Q: The target is tail completion protein gp17 from the Pseudomonas putida group: MKYPPIFQVATADPEVLSLLGASPVRLYMFGLAPDKPVGTYAVWQVVRGSPDNFLAGRPDVEAYGLQVDVYAPTAALARAAGHAIEYAIELSARVTGYNGESLETETGLYRYSFEVDWVVQR

The starting minibinder is: RKKKAKKFKDKMMKKLKELLRKGEYKKFLKLSREAFKELKEAAEEDDSDEAEEVLEEFQVFINDVIERMEFEADSEEAEEVINELKKLLQ

Modelled complex:
Amino acid sequence: MKYPPIFQVATADPEVLSLLGASPVRLYMFGLAPDKPVGTYAVWQVVRGSPDNFLAGRPDVEAYGLQVDVYAPTAALARAAGHAIEYAIELSARVTGYNGESLETETGLYRYSFEVDWVVQR
Amino acid sequence: RKKKAKKFKDKMMKKLKELLRKGEYKKFLKLSREAFKELKEAAEEDDSDEAEEVLEEFQVFINDVIERMEFEADSEEAEEVINELKKLLQ
């Protein structure tokens, strides 16, 4: 069973590394980010909800719905990192929604959120 | 039941995260094998979509760790663990 290789695909793009760092790369699966990430970082998670996968006759591919949340000290940085991730993964994933931008008042970080369908071969 | 598998997975992922933070790769591999076995058995016995989804979430987590270790790996031990984790997901 193939899995969505978001870390590998995103970190192959130097623009992503320039915005999220390389030591460490601040791209984390949900629940695995450090308690106080420094600077611009992104969190991704599997969200289920692809309704077309229940038809008879299993397809040769699977689709994973992912949500990506970028946090940054400014709205411009959050947007830039979000766009860099989108660009880096666009050959493997399709953006299905933009969930919006917001300011988290408790942390002072700006959030840029989007969703993708990541298609993998079986 | 089904929520039991979810709680088990969440608890195991937290322990596994701590092992990664400490660089305890062989312990990470051992615990991952044990957790995978338990989640796979639960999915087979429960015969439910929820138990299968929990197993998939764990597999996606392990794959993410593999990818991160491949990016960061700088030791023969880490490389050996990567290869064994890949076998686990096969």

A: All structures and binding changes here are computed, and none is confirmed by measurement.

Q: Does Glu53Lys/Glu56Gln/Val60Met/Phe71Tyr, in the binder's third helix, give the target a stronger partner?

A: No, a weaker one is predicted, so the starting design remains the parent. Met60 leaves target Trp44 and Tyr64 for Tyr3 and Val46, while Tyr71 loses target Leu17. Poorer hydrophobic fit may be responsible, though no replacement is isolated.

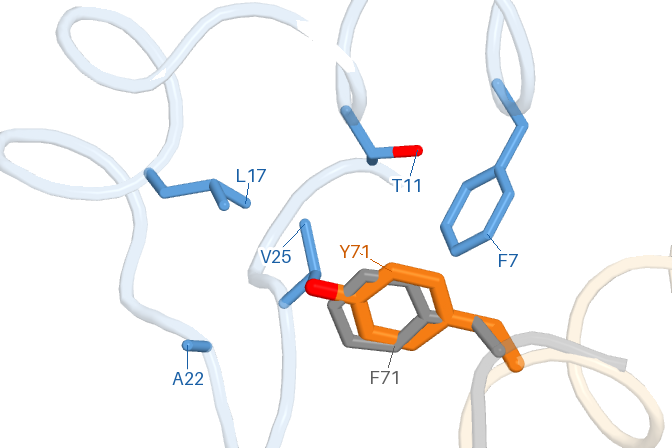
Phe71Tyr near target Phe7, Thr11, Leu17 and Val25, with the old side chain gray, the new orange and target residues blue. The close-ups each come from a single predicted structure, whose polar contacts are dashed; the description keeps to bonds found in a majority of the models.

Q: How does Asp64Tyr affect recognition of the target?

A: Predicted recognition improves greatly, and this becomes the parent. Aspartate lay against target Met29 and Trp44. Tyrosine keeps both, adds Phe7, Tyr28 and Leu32, and hydrogen-bonds to the target's Leu27 backbone. It probably helps by replacing a charge in greasy surroundings with a well-fitting ring.

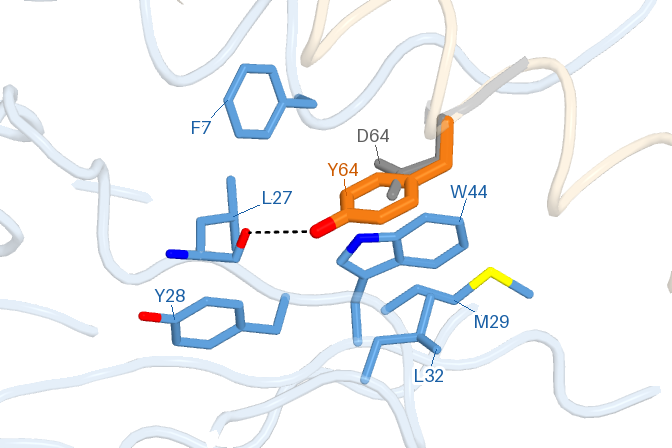
Asp64Tyr among target Phe7, Leu27, Tyr28, Met29, Leu32 and Trp44.

Q: Would Arg68Leu be preferred over the parent?

A: No, the parent is expected to bind far better. Arginine rests on target Phe7 and Tyr28 and hydrogen-bonds to the Val25 and Leu27 backbone. Leucine retains only Phe7, and its side chain cannot donate hydrogen bonds, which likely explains the loss.

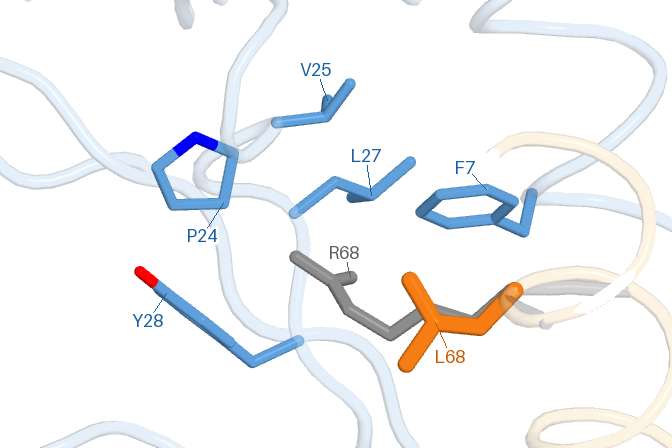
Arg68Leu beside target Phe7, Val25, Leu27 and Tyr28.

Q: Is Gln59Leu better, worse or a tie?

A: A predicted tie, so the parent stays. Either side chain leans on target Tyr3, and extra hydrophobicity apparently adds little here.

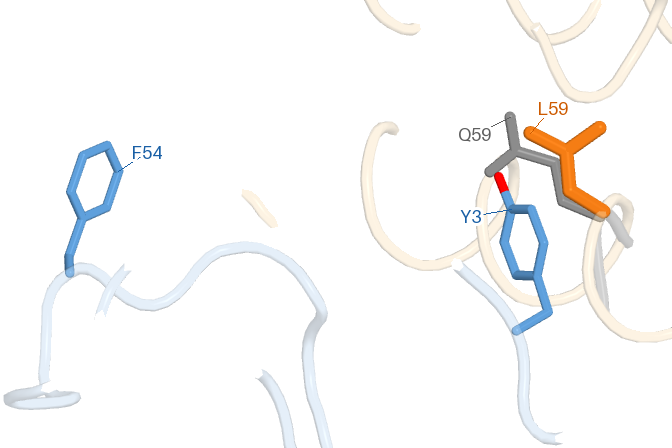
Gln59Leu near target Tyr3 and Phe54.

Q: Is Glu56Ala/Phe61His/Glu67Asp/Phe71Arg positive, negative or null for affinity?

A: Most likely strongly negative, by the prediction. The binder shifts, and Ala56 gives up a salt bridge to target Arg48. The shorter Asp67 trades backbone hydrogen bonds at target Phe7 and Gln8 for one to Tyr3. Arg71 loses target Leu17 and Val25, nonpolar neighbours that probably suit a charge poorly.

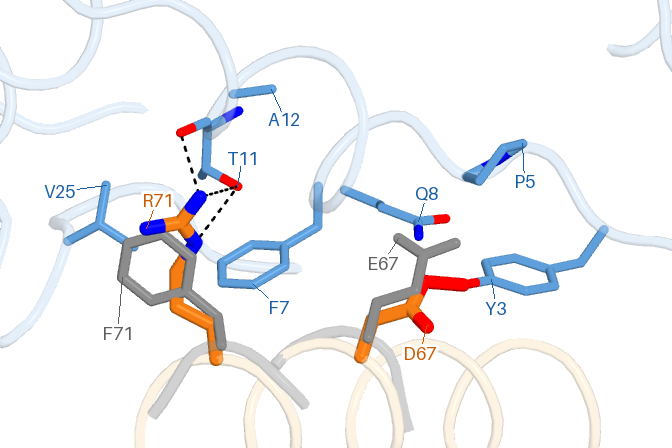
Phe71Arg and Glu67Asp near target Tyr3, Phe7, Gln8, Thr11 and Val25.

Q: Would Glu67Met/Phe71Trp/Leu89Tyr make binding worse or better?

A: Much worse, the model suggests. Trp71 and, on the fourth helix, Tyr89 both gain hydrogen bonds to the target's backbone. Met67, however, loses those to target Phe7 and Gln8. That loss may outweigh the gains, but the effects cannot be separated.

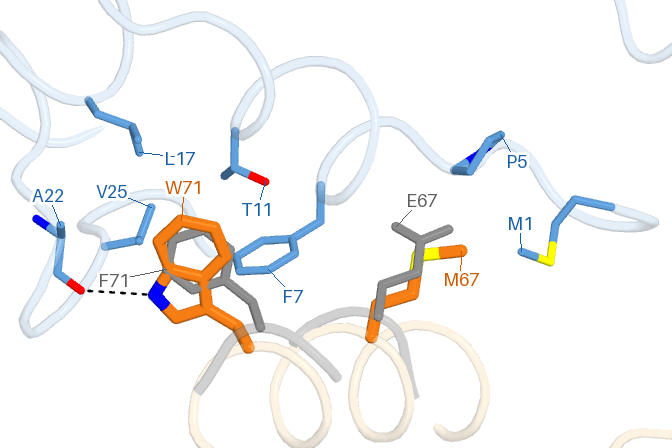
Phe71Trp and Glu67Met near target Pro5, Phe7, Leu17 and Ala22.

Q: Does Glu56Tyr/Asn63Trp/Tyr64Trp make a stronger partner?

A: No, a far weaker one is predicted. Trp64 turns toward target Pro4 and Val46, abandoning Phe7, Tyr28, Leu32 and the Leu27 hydrogen bond, perhaps because the larger ring fits poorly. Tyr56 also forfeits the salt bridge to target Arg48.

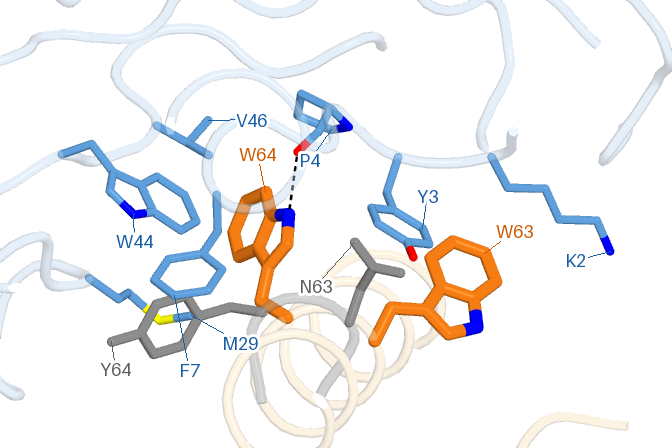
Tyr64Trp and Asn63Trp near target Tyr3, Pro4, Met29, Trp44 and Val46.

Q: What does Glu53Leu/Glu56Tyr/Asn63His/Phe71Asp do to recognition?

A: Modelled recognition suffers badly. Where phenylalanine covered target Phe7, Thr11, Leu17 and Val25, the small, charged Asp71 reaches only Phe7. Tyr56 meets target Tyr3 and Tyr64 but cannot pair with Arg48. Either change could contribute.

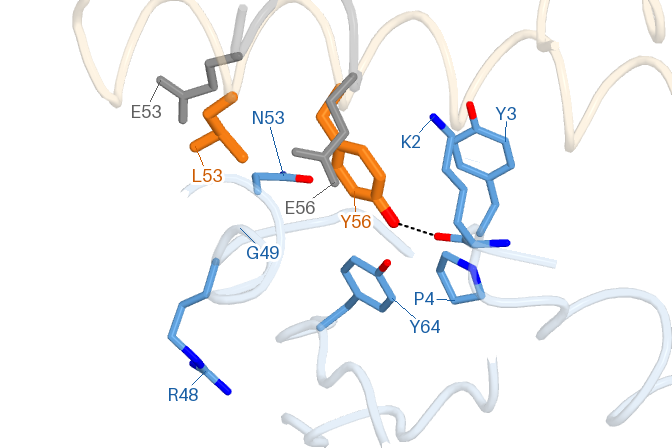
Glu56Tyr and Glu53Leu near target Tyr3, Arg48, Gly49 and Tyr64.

Q: Is Glu53Asp/Glu56Tyr/Arg68Thr preferable to the parent?

A: No, the parent is predicted to bind much better. Thr68 seems too short to reach the backbone of target Val25 and Leu27. The salt bridge from binder position 56 goes too, and binder Glu67 loses its hydrogen bond to target Phe7.

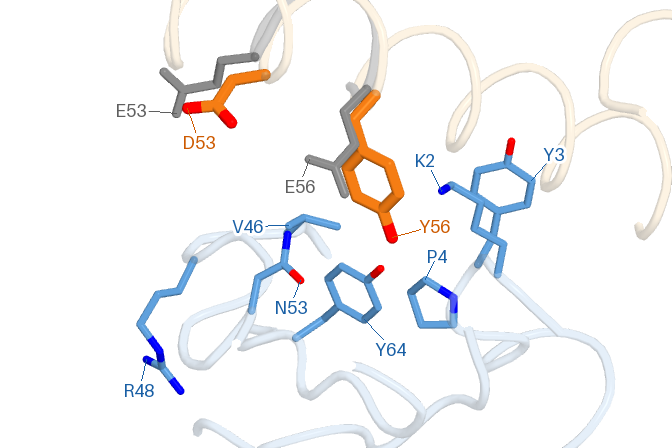
Glu56Tyr and Glu53Asp near target Tyr3, Arg48 and Tyr64.

Q: How would you label Glu56Met/Gln59Met/Tyr64Trp/Glu72Ile?

A: Far worse, as computed. The mutant cannot be placed reliably on the target, so its contacts are unknown. Losing the binder's well-seated Tyr64 is one plausible cause.

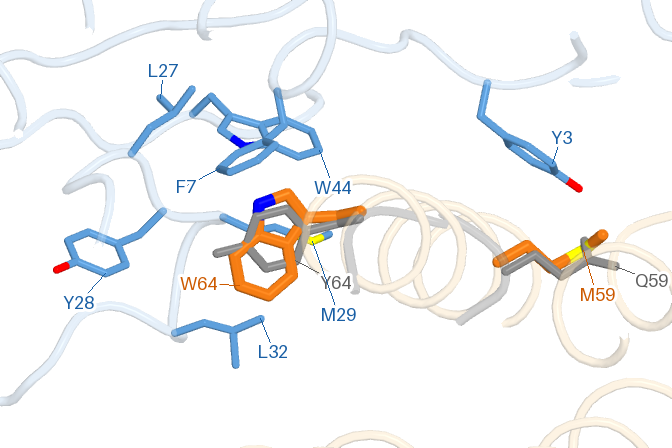
Tyr64Trp and Gln59Met with target Tyr3, Phe7, Met29 and Trp44.

Q: How does Glu52Gln/Tyr64Arg/Phe71Leu/Glu72Lys rate for affinity?

A: Strongly negative in the prediction, again without a trustworthy binding arrangement. The binder loses aromatic rings at 64 and 71, and arginine would bring charge to the hydrophobic patch around target Met29 and Trp44, though that explanation is only inferred.

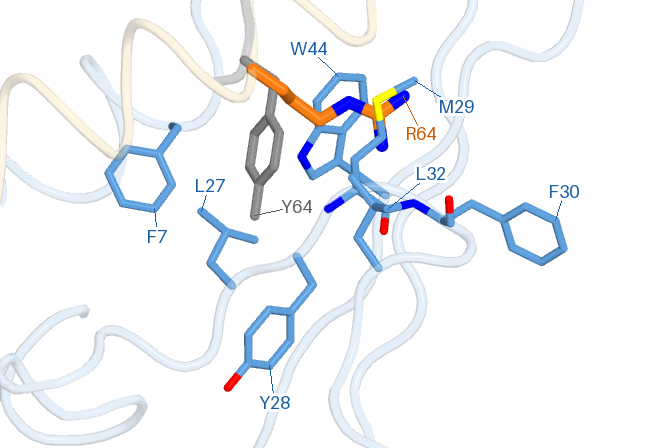
Tyr64Arg laid onto the parent's pose, near target Phe7, Met29, Leu32 and Trp44.

Q: Would Glu57Gln/Gln59Glu/Asn63Arg/Glu67Gly help or hurt binding?

A: It is expected to hurt greatly. Glutamate at 67 lay along target Pro5, Phe7 and Gln8 and bonded to the backbone there, whereas glycine only grazes that stretch and may loosen the helix. New hydrogen bonds from binder positions 59 and 63 apparently cannot compensate.

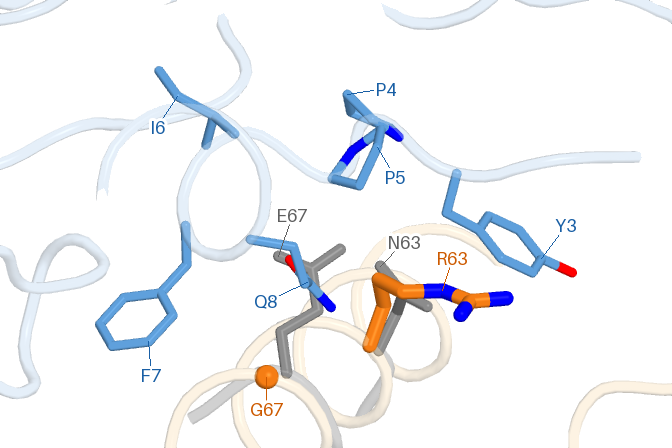
Glu67Gly and Asn63Arg near target Tyr3, Pro5, Phe7 and Gln8.

Q: Does the target get a stronger partner from Ala42Ile/Asn63Ser/Glu67Gln/Glu72Tyr?

A: Yes, a stronger one is predicted, and it becomes the parent. Gln67 keeps the backbone hydrogen bonds to target Phe7 and Gln8 and adds Pro4, plausibly because an amide can donate as well as accept. Tyr72 bonds to the target's Ala22 and Val25 backbone, where glutamate only brushed the loop. Ser63 stays against target Tyr3, and Ile42 makes no lasting contact. The credit cannot be divided.

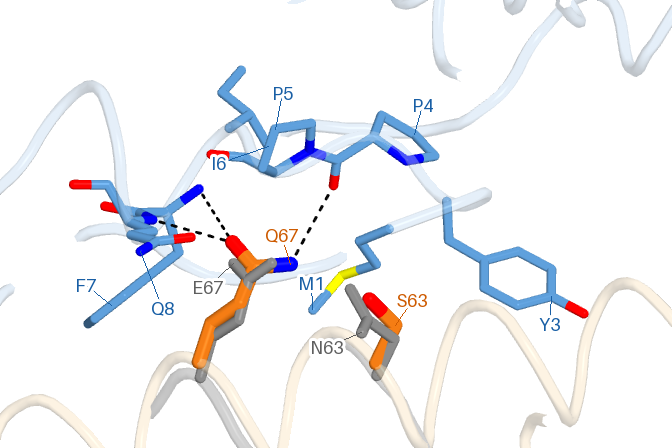
Glu67Gln and Asn63Ser near target Tyr3, Pro4, Phe7 and Gln8.

Q: What is the effect of Ser32Ala on recognition?

A: Predicted recognition looks essentially the same, so the parent is kept. This position, on the binder's second helix, has no steady hold on the target with either residue.

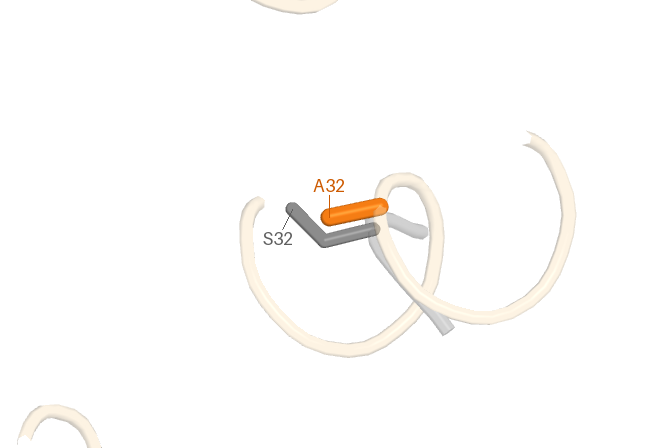
Ser32Ala, with no target residue close enough to be drawn.

Q: Would Lys17Tyr/Val60Ile/Arg68Leu be favored over the parent?

A: No, the parent should bind far better, according to the model. Leu68 again loses the bonds to target Val25 and Leu27, and Ile60 moves from target Met29 and Trp44 to Tyr3 and Val46. Tyr17, on the first helix, stays against target Leu32. Arginine's removal is the leading suspect, given its earlier effect alone.

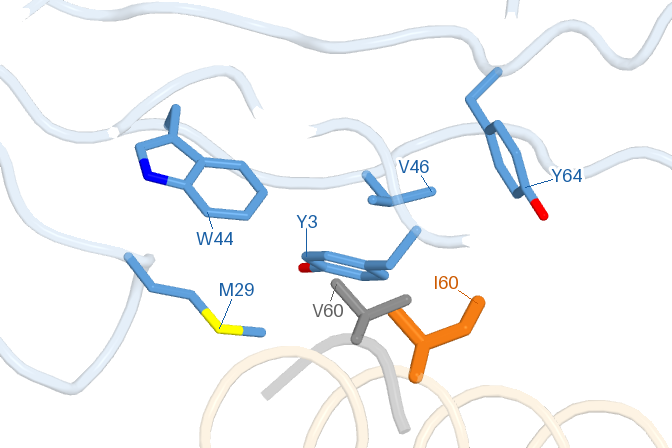
Val60Ile near target Tyr3, Met29, Trp44 and Val46.

Q: Is Arg68Leu alone better, worse or a tie on this parent?

A: Worse, in the prediction. Leucine touches only target Phe7, and the backbone hydrogen bonds vanish. Binder Phe71 also loses target Leu17, and Tyr72 its bond to target Ala22, suggesting that arginine helps seat its neighbours.

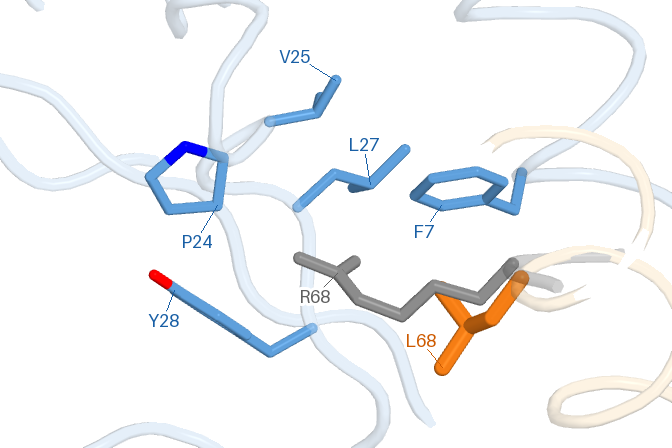
Arg68Leu beside target Phe7, Pro24, Val25, Leu27 and Tyr28.

Q: Is Lys17Arg/Glu56Arg/Ser63Ile/Tyr64Leu positive, negative or null?

A: Probably very negative; the prediction finds no dependable way to dock it. Leucine lacks tyrosine's broad ring for covering target Tyr28, Met29, Leu32 and Trp44, but the other replacements may matter too.

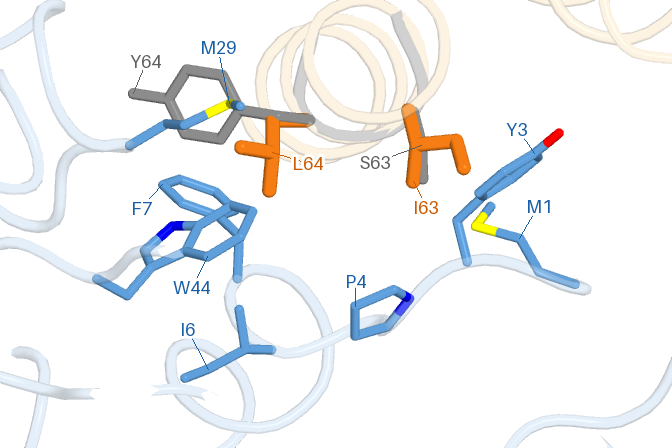
Tyr64Leu and Ser63Ile laid onto the parent's pose, near target Tyr3, Phe7, Met29 and Trp44.

Q: Would Lys17Tyr/Leu20Met/Asp47Gly make binding worse or better?

A: Better, as modelled, and this becomes the parent. Tyr17 keeps lysine's contact with target Leu32 but drops its hydrogen bond to Gly31, while binder Tyr64 gains one to the target's Met29 backbone. Met20 and the loop residue Gly47 make no lasting target contact. These contacts do not clearly explain the gain.

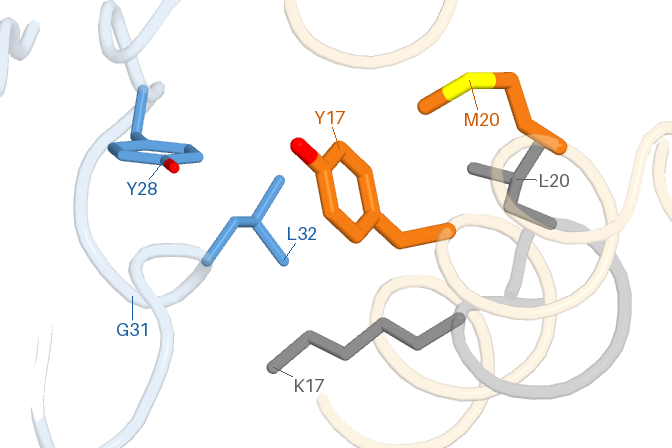
Lys17Tyr and Leu20Met near target Tyr28, Gly31 and Leu32.

Q: Does Arg68Leu give a stronger partner in this background?

A: No, a far weaker one is predicted. Without the arginine that bonds to the backbone of target Val25 and Leu27, no reliable placement emerges, consistent with an anchoring role.

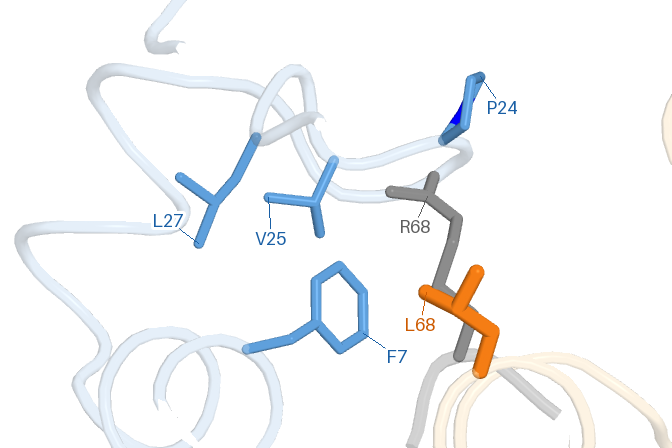
Arg68Leu with target Phe7, Pro24, Val25 and Leu27.

Q: Which design is best overall?

A: The one carrying Lys17Tyr/Leu20Met/Ala42Ile/Asp47Gly/Asn63Ser/Asp64Tyr/Glu67Gln/Glu72Tyr, which is confidently placed and predicted to bind far better than the start: RKKKAKKFKDKMMKKLYELMRKGEYKKFLKLSREAFKELKEIAEEDGSDEAEEVLEEFQVFISYVIQRMEFYADSEEAEEVINELKKLLQ

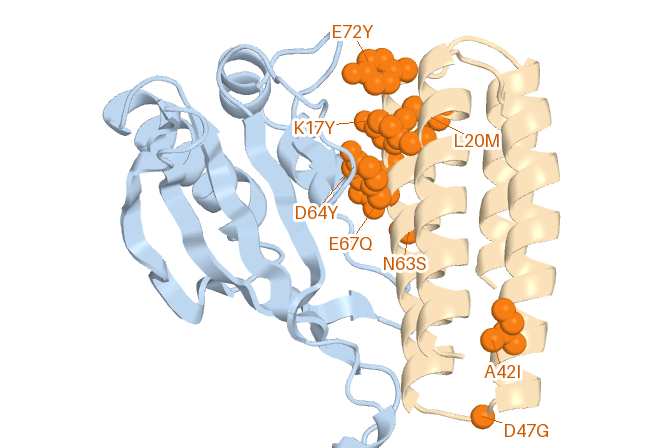
The whole final complex, with the target pale blue, the binder pale orange and side chains that differ from the start as orange spheres.

Q: What does this target want from a binder?

A: The predictions favor a helix that covers hydrophobic patches while hydrogen-bonding to exposed target backbone. The clearest evidence, from single replacements, supports tyrosine at binder position 64, against target Phe7, Tyr28, Met29, Leu32 and Trp44, and arginine at 68, reaching the target's Val25 and Leu27 backbone.

Combined replacements suggest a long polar side chain at 67, such as glutamine, for the backbone of target Pro4, Phe7 and Gln8. They also favor Phe71 over target Leu17 and Val25, Tyr72 by target Ala22, and Val60 and Phe61 around target Met29. Every mutant replacing binder Glu56 fares worse, though it is never changed alone.

The predictions argue against leucine or threonine at 68, abandoning tyrosine at 64, charge at 71, and short or nonpolar residues at 67.